The target was the cobalamin (vitamin B12) biosynthesis protein CbiX from Kyrpidia.

Target sequence: MAGTAVLLIGHGSQLQTAAEDMYRVMDDLKRSGRWDIVEAAFLEITPPSIPEGIERCINQGAGRVVIVPYFLHLGKHVLRDLPRIIEEAGRRHPGIQIGLGGHLGYDPRLALIVEERAEQALAAMDTAVG

Starting binder sequence: GKYPVDERQLENFIKALKKGDYDEALMYFLIMWTALGMKSSKKEFFEDLKERMKKDPEAYKKLEKFYELFIKQ

Computed backbone of the complex, before any changes:
Amino acid sequence: MAGTAVLLIGHGSQLQTAAEDMYRVMDDLKRSGRWDIVEAAFLEITPPSIPEGIERCINQGAGRVVIVPYFLHLGKHVLRDLPRIIEEAGRRHPGIQIGLGGHLGYDPRLALIVEERAEQALAAMDTAVG
Amino acid sequence: GKYPVDERQLENFIKALKKGDYDEALMYFLIMWTALGMKSSKKEFFEDLKERMKKDPEAYKKLEKFYELFIKQ
Repeated sequence: MAGTAVLLIGHGSQLQTAAEDMYRVMDDLKRSGRWDIVEAAFLEITPPSIPEGIERCINQGAGRVVIVPYFLHLGKHVLRDLPRIIEEAGRRHPGIQIGLGGHLGYDPRLALIVEERAEQALAAMDTAVG
Repeated sequence: GKYPVDERQLENFIKALKKGDYDEALMYFLIMWTALGMKSSKKEFFEDLKERMKKDPEAYKKLEKFYELFIKQ
């Protein structure tokens, strides 16, 4: 039975640790048990490339791959390259459903995260004064 | 129109165009296009959306710039 994969997309970086937060999110998704296959891929520099990441999902039995760009905002190079990469992947894998889930962008939960981080800093400042 | 799209994604596309947020509009375009299985070209799908949007002059006016930025090639 074909499964569903979630493919998280990062930018890629010369710094090997730059993707660690995305890998933690990926691990949380795996532990949730709701997704058969969770993989990471990158636009540039860091392996695997997006085509390689899609193939990793397929090799694990995915019949559907949902791509989620792990970005708060999109750069011009991402917007230029991602449509071409997805189109080619569709041609290369005609029996596989490849969909785009949208980037992170805006979500009201982000405001909650910002508030929490601000409150933590304020608490530390109050302790230092005391 | 010719291609069955998710109405929520189409509405989001239209809202993004009206705000002039062409990057956000592209994401909704791609969500719809990939959901259809990419059986049409992006240009063919764009033309279908354009036909649907003739009744919304504000959004329709923004489609020319969207086309220049992302579809024309």

Nothing was measured in the laboratory; all structures and effects on binding are a model's predictions.

## Trial 1: Positions 26 and 38

The binder mutations L26G/M38I left the predicted stability of the complex about the same. L26, on helix 2, had rested against target L79, and M38, in a loop, against target I86; neither replacement kept a steady contact. The binder shifted, with its W33 leaving target E87 and its M27 trading target G102 for L79, L82 and P83. This new hydrophobic packing may have offset the losses. The starting design remained the current lead.

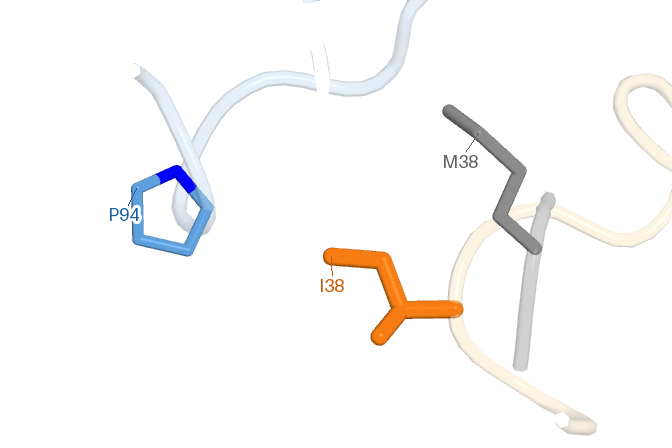
M38I near target P94, with the old binder laid onto the new pose, the old side chain gray, the new one orange and the target blue. Throughout, dashed lines are the polar contacts of just the one model drawn; the text follows the consensus of the predictions, so the two can differ.

## Trial 2: Positions 27 and 42

M27Q/K42M was predicted to destabilize the complex severely and was dropped. Binder M27 had lain against target L74, L100 and G102, while K42, on helix 3, formed a salt bridge with target E87. The variant could not be placed reliably. A polar amide on a hydrophobic patch and the loss of a charge pair were both plausible causes.

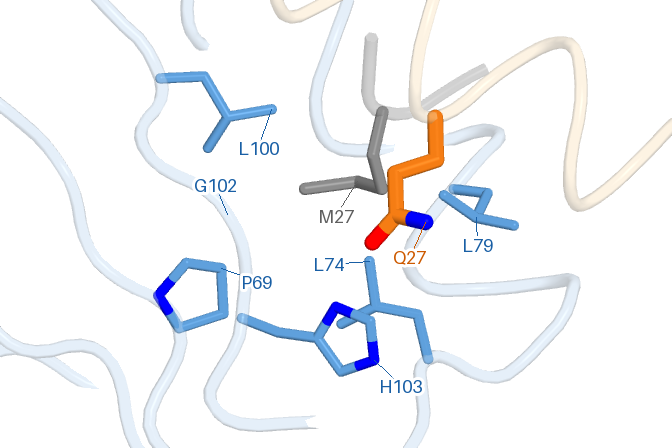
M27Q with target P69, L74, L79, L100, G102 and H103.

## Trial 3: Positions 23 and 34

With D23Y/T34V, the modelled interface was about as good as before, and the current lead stood. Binder Y23 kept the contact with target L79 and added K76. Valine, lacking threonine's hydroxyl, lost the hydrogen bond to the backbone of target L100 but lay against I86, I98, G99 and L100. Binder M38 also gained target E87, while binder L30 lost target L100. Broader packing may have paid for the missing bond.

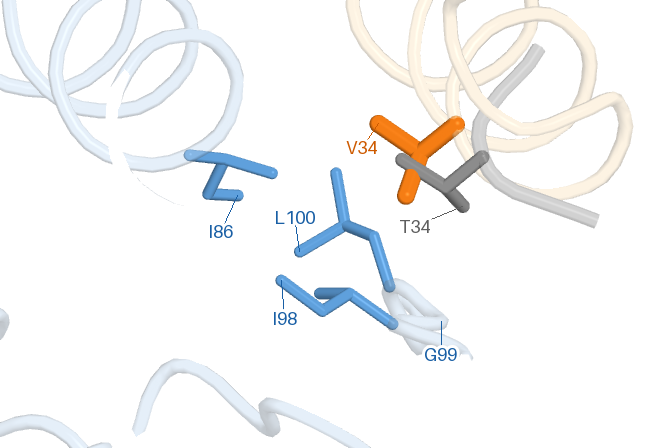
T34V with target I86, I98, G99 and L100.

## Trial 4: Positions 33 and 34

By the model, W33R/T34F was about as likely to bind as the current lead, and it was not adopted. Binder R33 replaced tryptophan's packing against target E87 with a salt bridge. F34 gave up target G99 and the hydrogen bond to L100, meeting P83, I86 and E87 instead, and binder M38 moved from target I86 to E87. The exchanges appeared to balance.

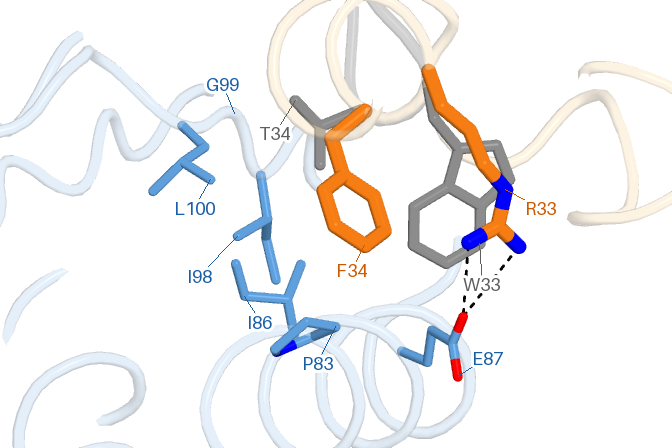
T34F and W33R with target P83, I86, E87, I98, G99 and L100.

## Trial 5: Positions 23 and 31

The modelled interface deteriorated with D23W/I31N, so neither mutation was kept. Binder D23 had touched target L79, and binder I31 target L100, but the variant had no dependable pose. Asparagine may have been too polar a partner for leucine, or tryptophan too bulky at position 23.

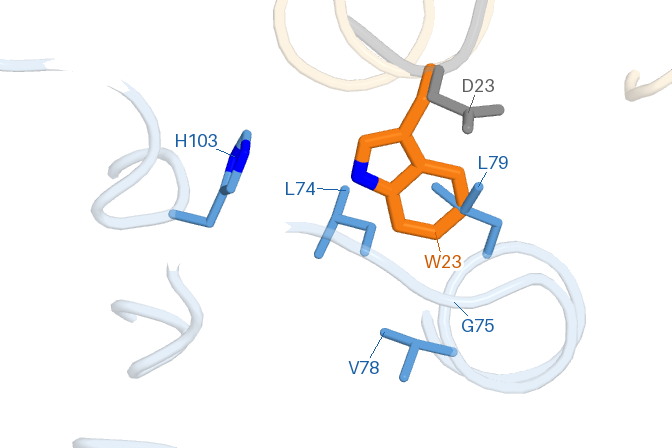
D23W, laid onto the earlier design's pose, with target L74, G75, V78, L79 and H103.

## Trial 6: Positions 27 and 30

M27F/L30F was predicted to stabilize the complex and became the current lead. Binder F27 retained methionine's contacts with target L74, L100 and G102 and extended to P69 and L79. F30 kept target P83 and exchanged L100 for E87. Elsewhere, binder L26 moved from target L79 to P83, binder K42 added packing to its salt bridge with target E87, and binder M38 lost target I86.

A rigid, nonpolar ring probably filled the hydrophobic patch around position 27 better than a slender methionine, although this trial could not divide the credit between the two mutations.

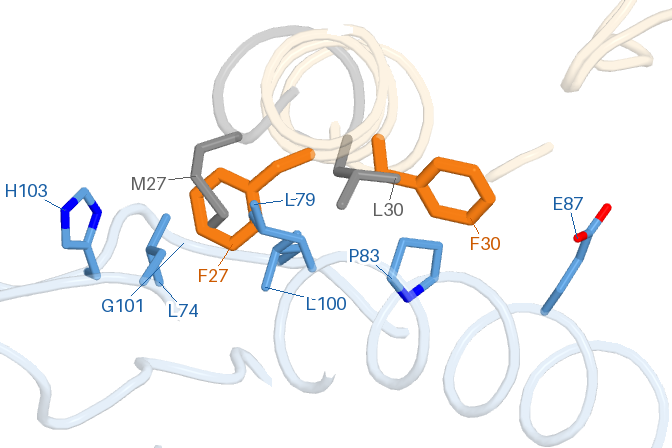
M27F and L30F with target L74, L79, P83, E87, L100, G101 and H103.

## Trial 7: Positions 27 and 31

F27Y/I31V made the design less likely to bind, by the model, and was discarded. Binder Y27 kept target L74, L79 and L100 and hydrogen-bonded to the backbone and side chain of H103, but lost P69 and G102. The shorter V31 held target L100 without reaching G101, which I31 touched in the current lead. The new bonds apparently did not repay the lost packing and the cost of stripping water from a hydroxyl.

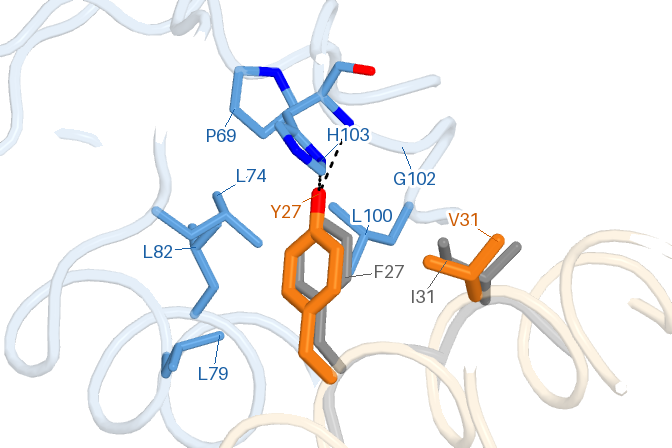
F27Y and I31V with target P69, L74, L79, L82, L100, G102 and H103.

## Trial 8: Positions 26 and 34

L26M/T34Y caused the modelled interface to deteriorate sharply, leaving the current lead in place. Binder L26 had contacted target P83, and binder T34 had touched target G99 and bonded to the L100 backbone. No trustworthy pose emerged for the variant. Since phenylalanine had been tolerated at position 34 in trial 4, neither bulk nor the lost bond was a sufficient explanation. The tyrosine hydroxyl, crowding by the newly present F30, or M26 may have contributed.

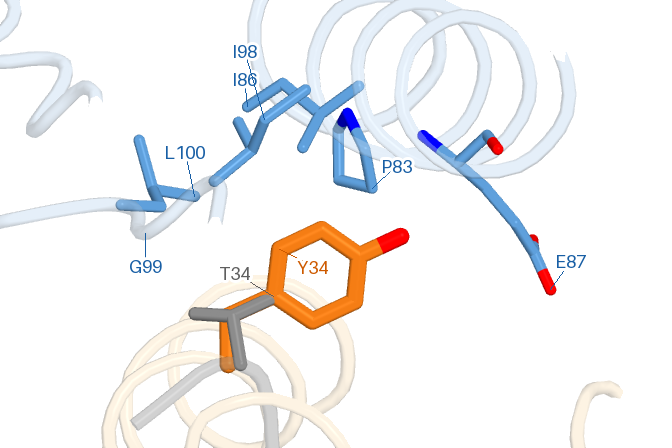
T34Y with target P83, I86, E87, I98, G99 and L100.

## Trial 9: Positions 27 and 31

F27W/I31V was predicted to destabilize the complex greatly and was rejected. Binder W27 lost target G102 but added V78, L82 and P83, while binder V31 again lost target G101 and binder L26 left target P83. Because trial 7 shared I31V, the steeper decline pointed to tryptophan. Its larger ring may have disturbed the fit of helix 2 even while touching more of the target.

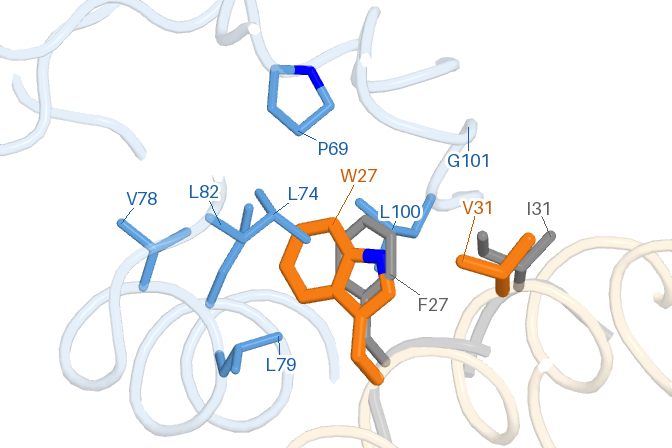
F27W and I31V with target P69, L74, V78, L79, L82, L100 and G101.

## Trial 10: Positions 44 and 70

With E44D/F70H, the modelled interface improved, and this variant became the current lead. The mutations shortened an acidic side chain on binder helix 3 and put a more polar ring on helix 4. Neither position steadily touched the target before or after, so the contacts did not explain the gain.

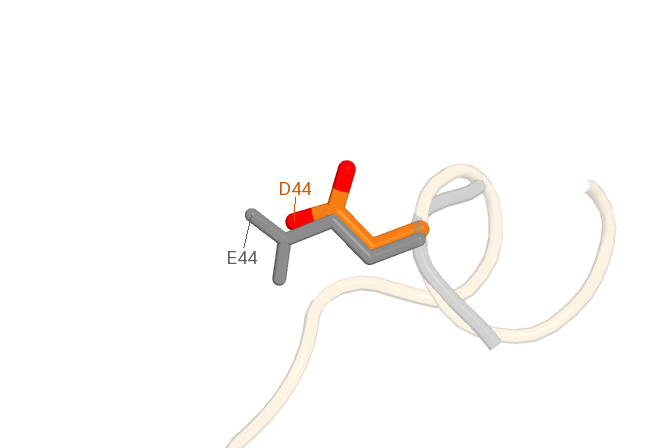
E44D, with no target residue close enough to be drawn.

## Trial 11: Positions 31 and 42

I31H/K42E was far less likely to bind, by the model, and was not retained. Binder I31 had lain against target L100 and G101, and binder K42 had paired with target E87. The model found no reliable placement for the variant. Reversing the charge probably set two carboxylates against each other, while histidine brought polarity to a hydrophobic contact; either could have been responsible.

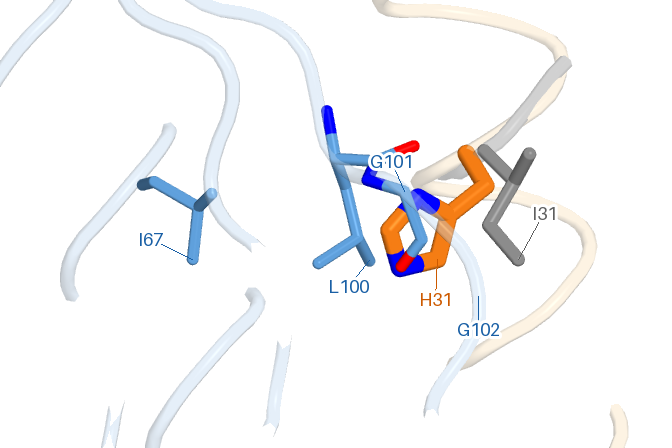
I31H, laid onto the earlier design's pose, with target I67, L100, G101 and G102.

## Trial 12: Positions 8 and 40

R8K/S40V was predicted to stabilize the complex, and both mutations joined the current lead. The first preserved a positive charge on binder helix 1, and the second placed a branched, nonpolar side chain in a loop. Neither the old nor the new residues made lasting target contacts. An effect on the binder's own fold was possible but not demonstrated.

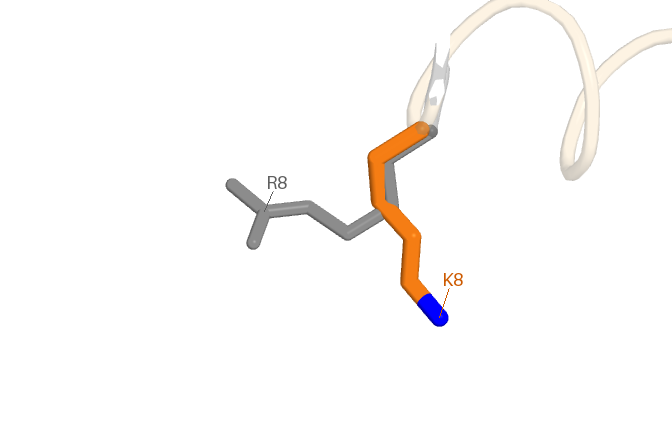
R8K, with no target residue near enough to appear.

## Trial 13: Positions 62 and 69

K62Q/L69K made no appreciable difference to the modelled interface and was not carried forward. The mutations removed a positive charge at one site on binder helix 4 and added one at another. Neither site engaged the target steadily in either design, consistent with the neutral result.

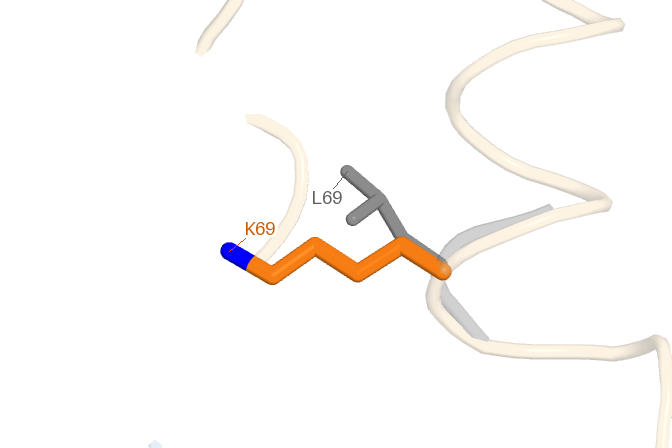
L69K, with no target residue within drawing distance.

## Trial 14: Positions 23 and 27

After D23E/F27M, the modelled interface deteriorated, and the current lead was retained. Binder E23 touched target L79 just as aspartate had. The restored M27 kept target L74 and L79 and gained P83, but lost P69, L100 and G102. Removal of the ring therefore seemed the likelier cause, in agreement with trial 6, although D23E could not be excluded.

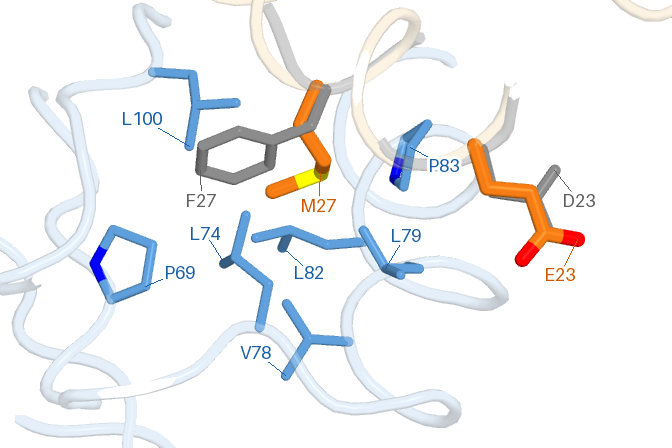
F27M and D23E with target P69, L74, V78, L79, L82, P83 and L100.

## Trial 15: Positions 7 and 26

E7K/L26Y left the predicted stability essentially unchanged and was not adopted. Position 7, on binder helix 1, had no steady target contact with either charge. Y26 rested on target P83 as leucine had. Binder F30 gained target L100, but binder F27 lost target P69 and G102, and binder K42 lost its packing against target E87, changes that seemed to cancel.

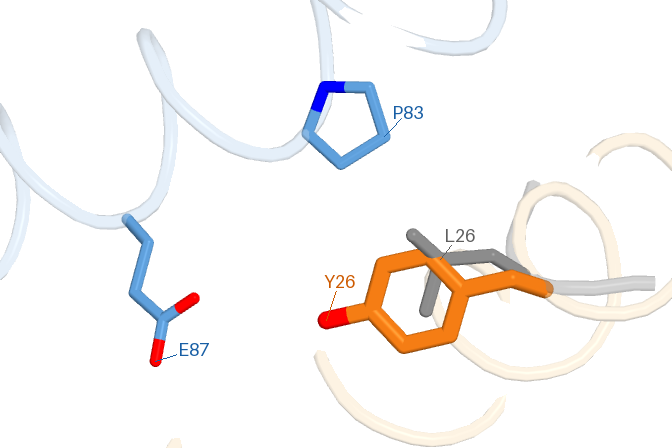
L26Y with target P83 and E87.

## Trial 16: Positions 14 and 26

By the model, I14V/L26Y was about as likely to bind as the current lead, which it did not replace. Neither residue at position 14, on binder helix 1, held a target contact. Y26 again met target P83, and the contacts of binder F27, F30 and K42 changed as in trial 15, suggesting that the shared tyrosine drove the rearrangement.

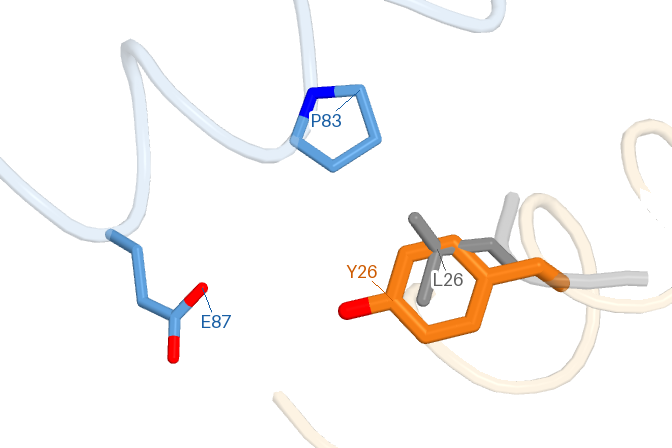
L26Y beside target P83 and E87.

## Trial 17: Positions 26 and 64

With L26Y/E64D, the modelled interface held roughly level, and the current lead stayed. Position 64, on binder helix 4, made no steady target contact before or after. Y26 kept target P83, with the same neighboring gains and losses as before. Across three different partner mutations, tyrosine at position 26 thus appeared tolerated without being an advantage.

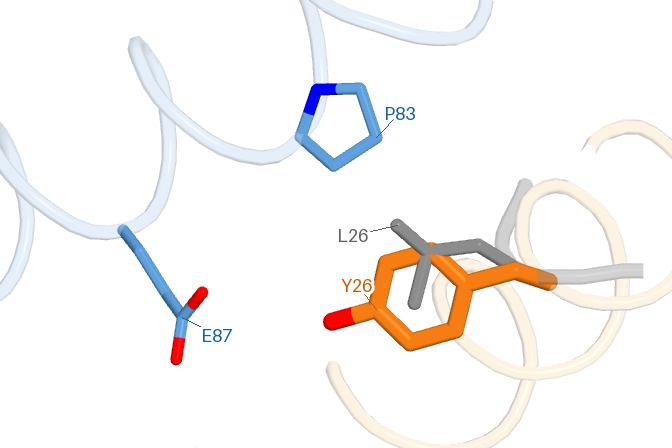
L26Y shown with target P83 and E87.

## Trial 18: Positions 14 and 64

I14V/E64D was predicted neither to stabilize nor to destabilize the complex appreciably, and it was set aside. Both mutations shortened binder side chains that had no steady target contact. The rearrangement of trials 15 to 17 did not appear, which supported attributing it to L26Y.

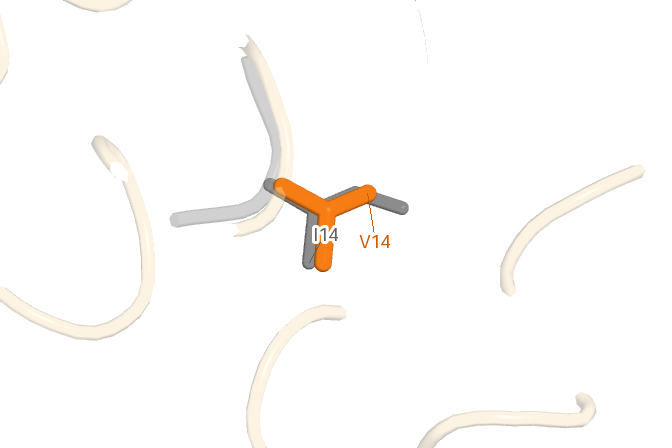
I14V, with no target residue close enough to be shown.

## The resulting design

The best design was the one reached in trial 12, carrying R8K/M27F/L30F/S40V/E44D/F70H. By the model, it was far more likely to bind than the starting design, and its interface was predicted with confidence.

Final binder sequence: GKYPVDEKQLENFIKALKKGDYDEALFYFFIMWTALGMKVSKKDFFEDLKERMKKDPEAYKKLEKFYELHIKQ

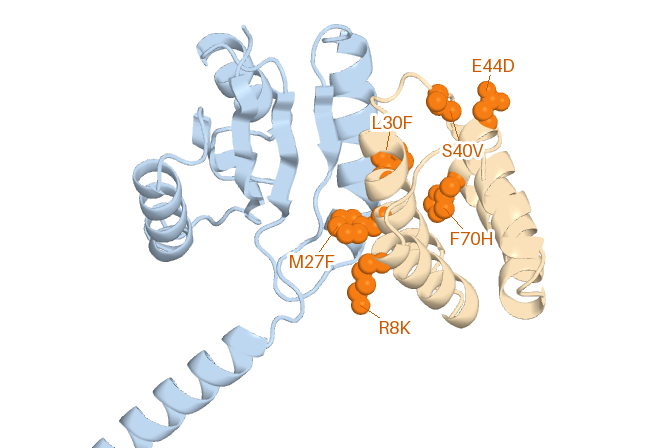
The whole final complex, with the target pale blue, the binder pale orange and the side chains that differ from the start as orange spheres.

The predictions favored a binder that laid a largely hydrophobic face of helix 2 against the target. At its center, position 27 was best served by phenylalanine, reaching target P69, L74, L79, L100 and G102. Beside it, the favored design placed a second phenylalanine at 30 against target P83 and E87, and a branched, nonpolar isoleucine at 31 against target L100 and G101. A positive lysine at 42 complemented target E87. Because mutations came in pairs, these individual preferences remained inferences.

The surrounding binder positions were more permissive. D23 on target L79, L26 on target P83, W33 on target E87 and T34 on the target L100 backbone could each be replaced in some combination without predicted loss. Positions without steady target contacts also yielded gains, for reasons that remained unexplained.

The predictions argued against variants with a polar, larger or more flexible side chain at 27, a polar or smaller one at 31, or no positive charge at 42, and against the pair L26M/T34Y. Extra contacts and hydrogen bonds did not by themselves improve the modelled interface; a close nonpolar fit around position 27 appeared to matter more.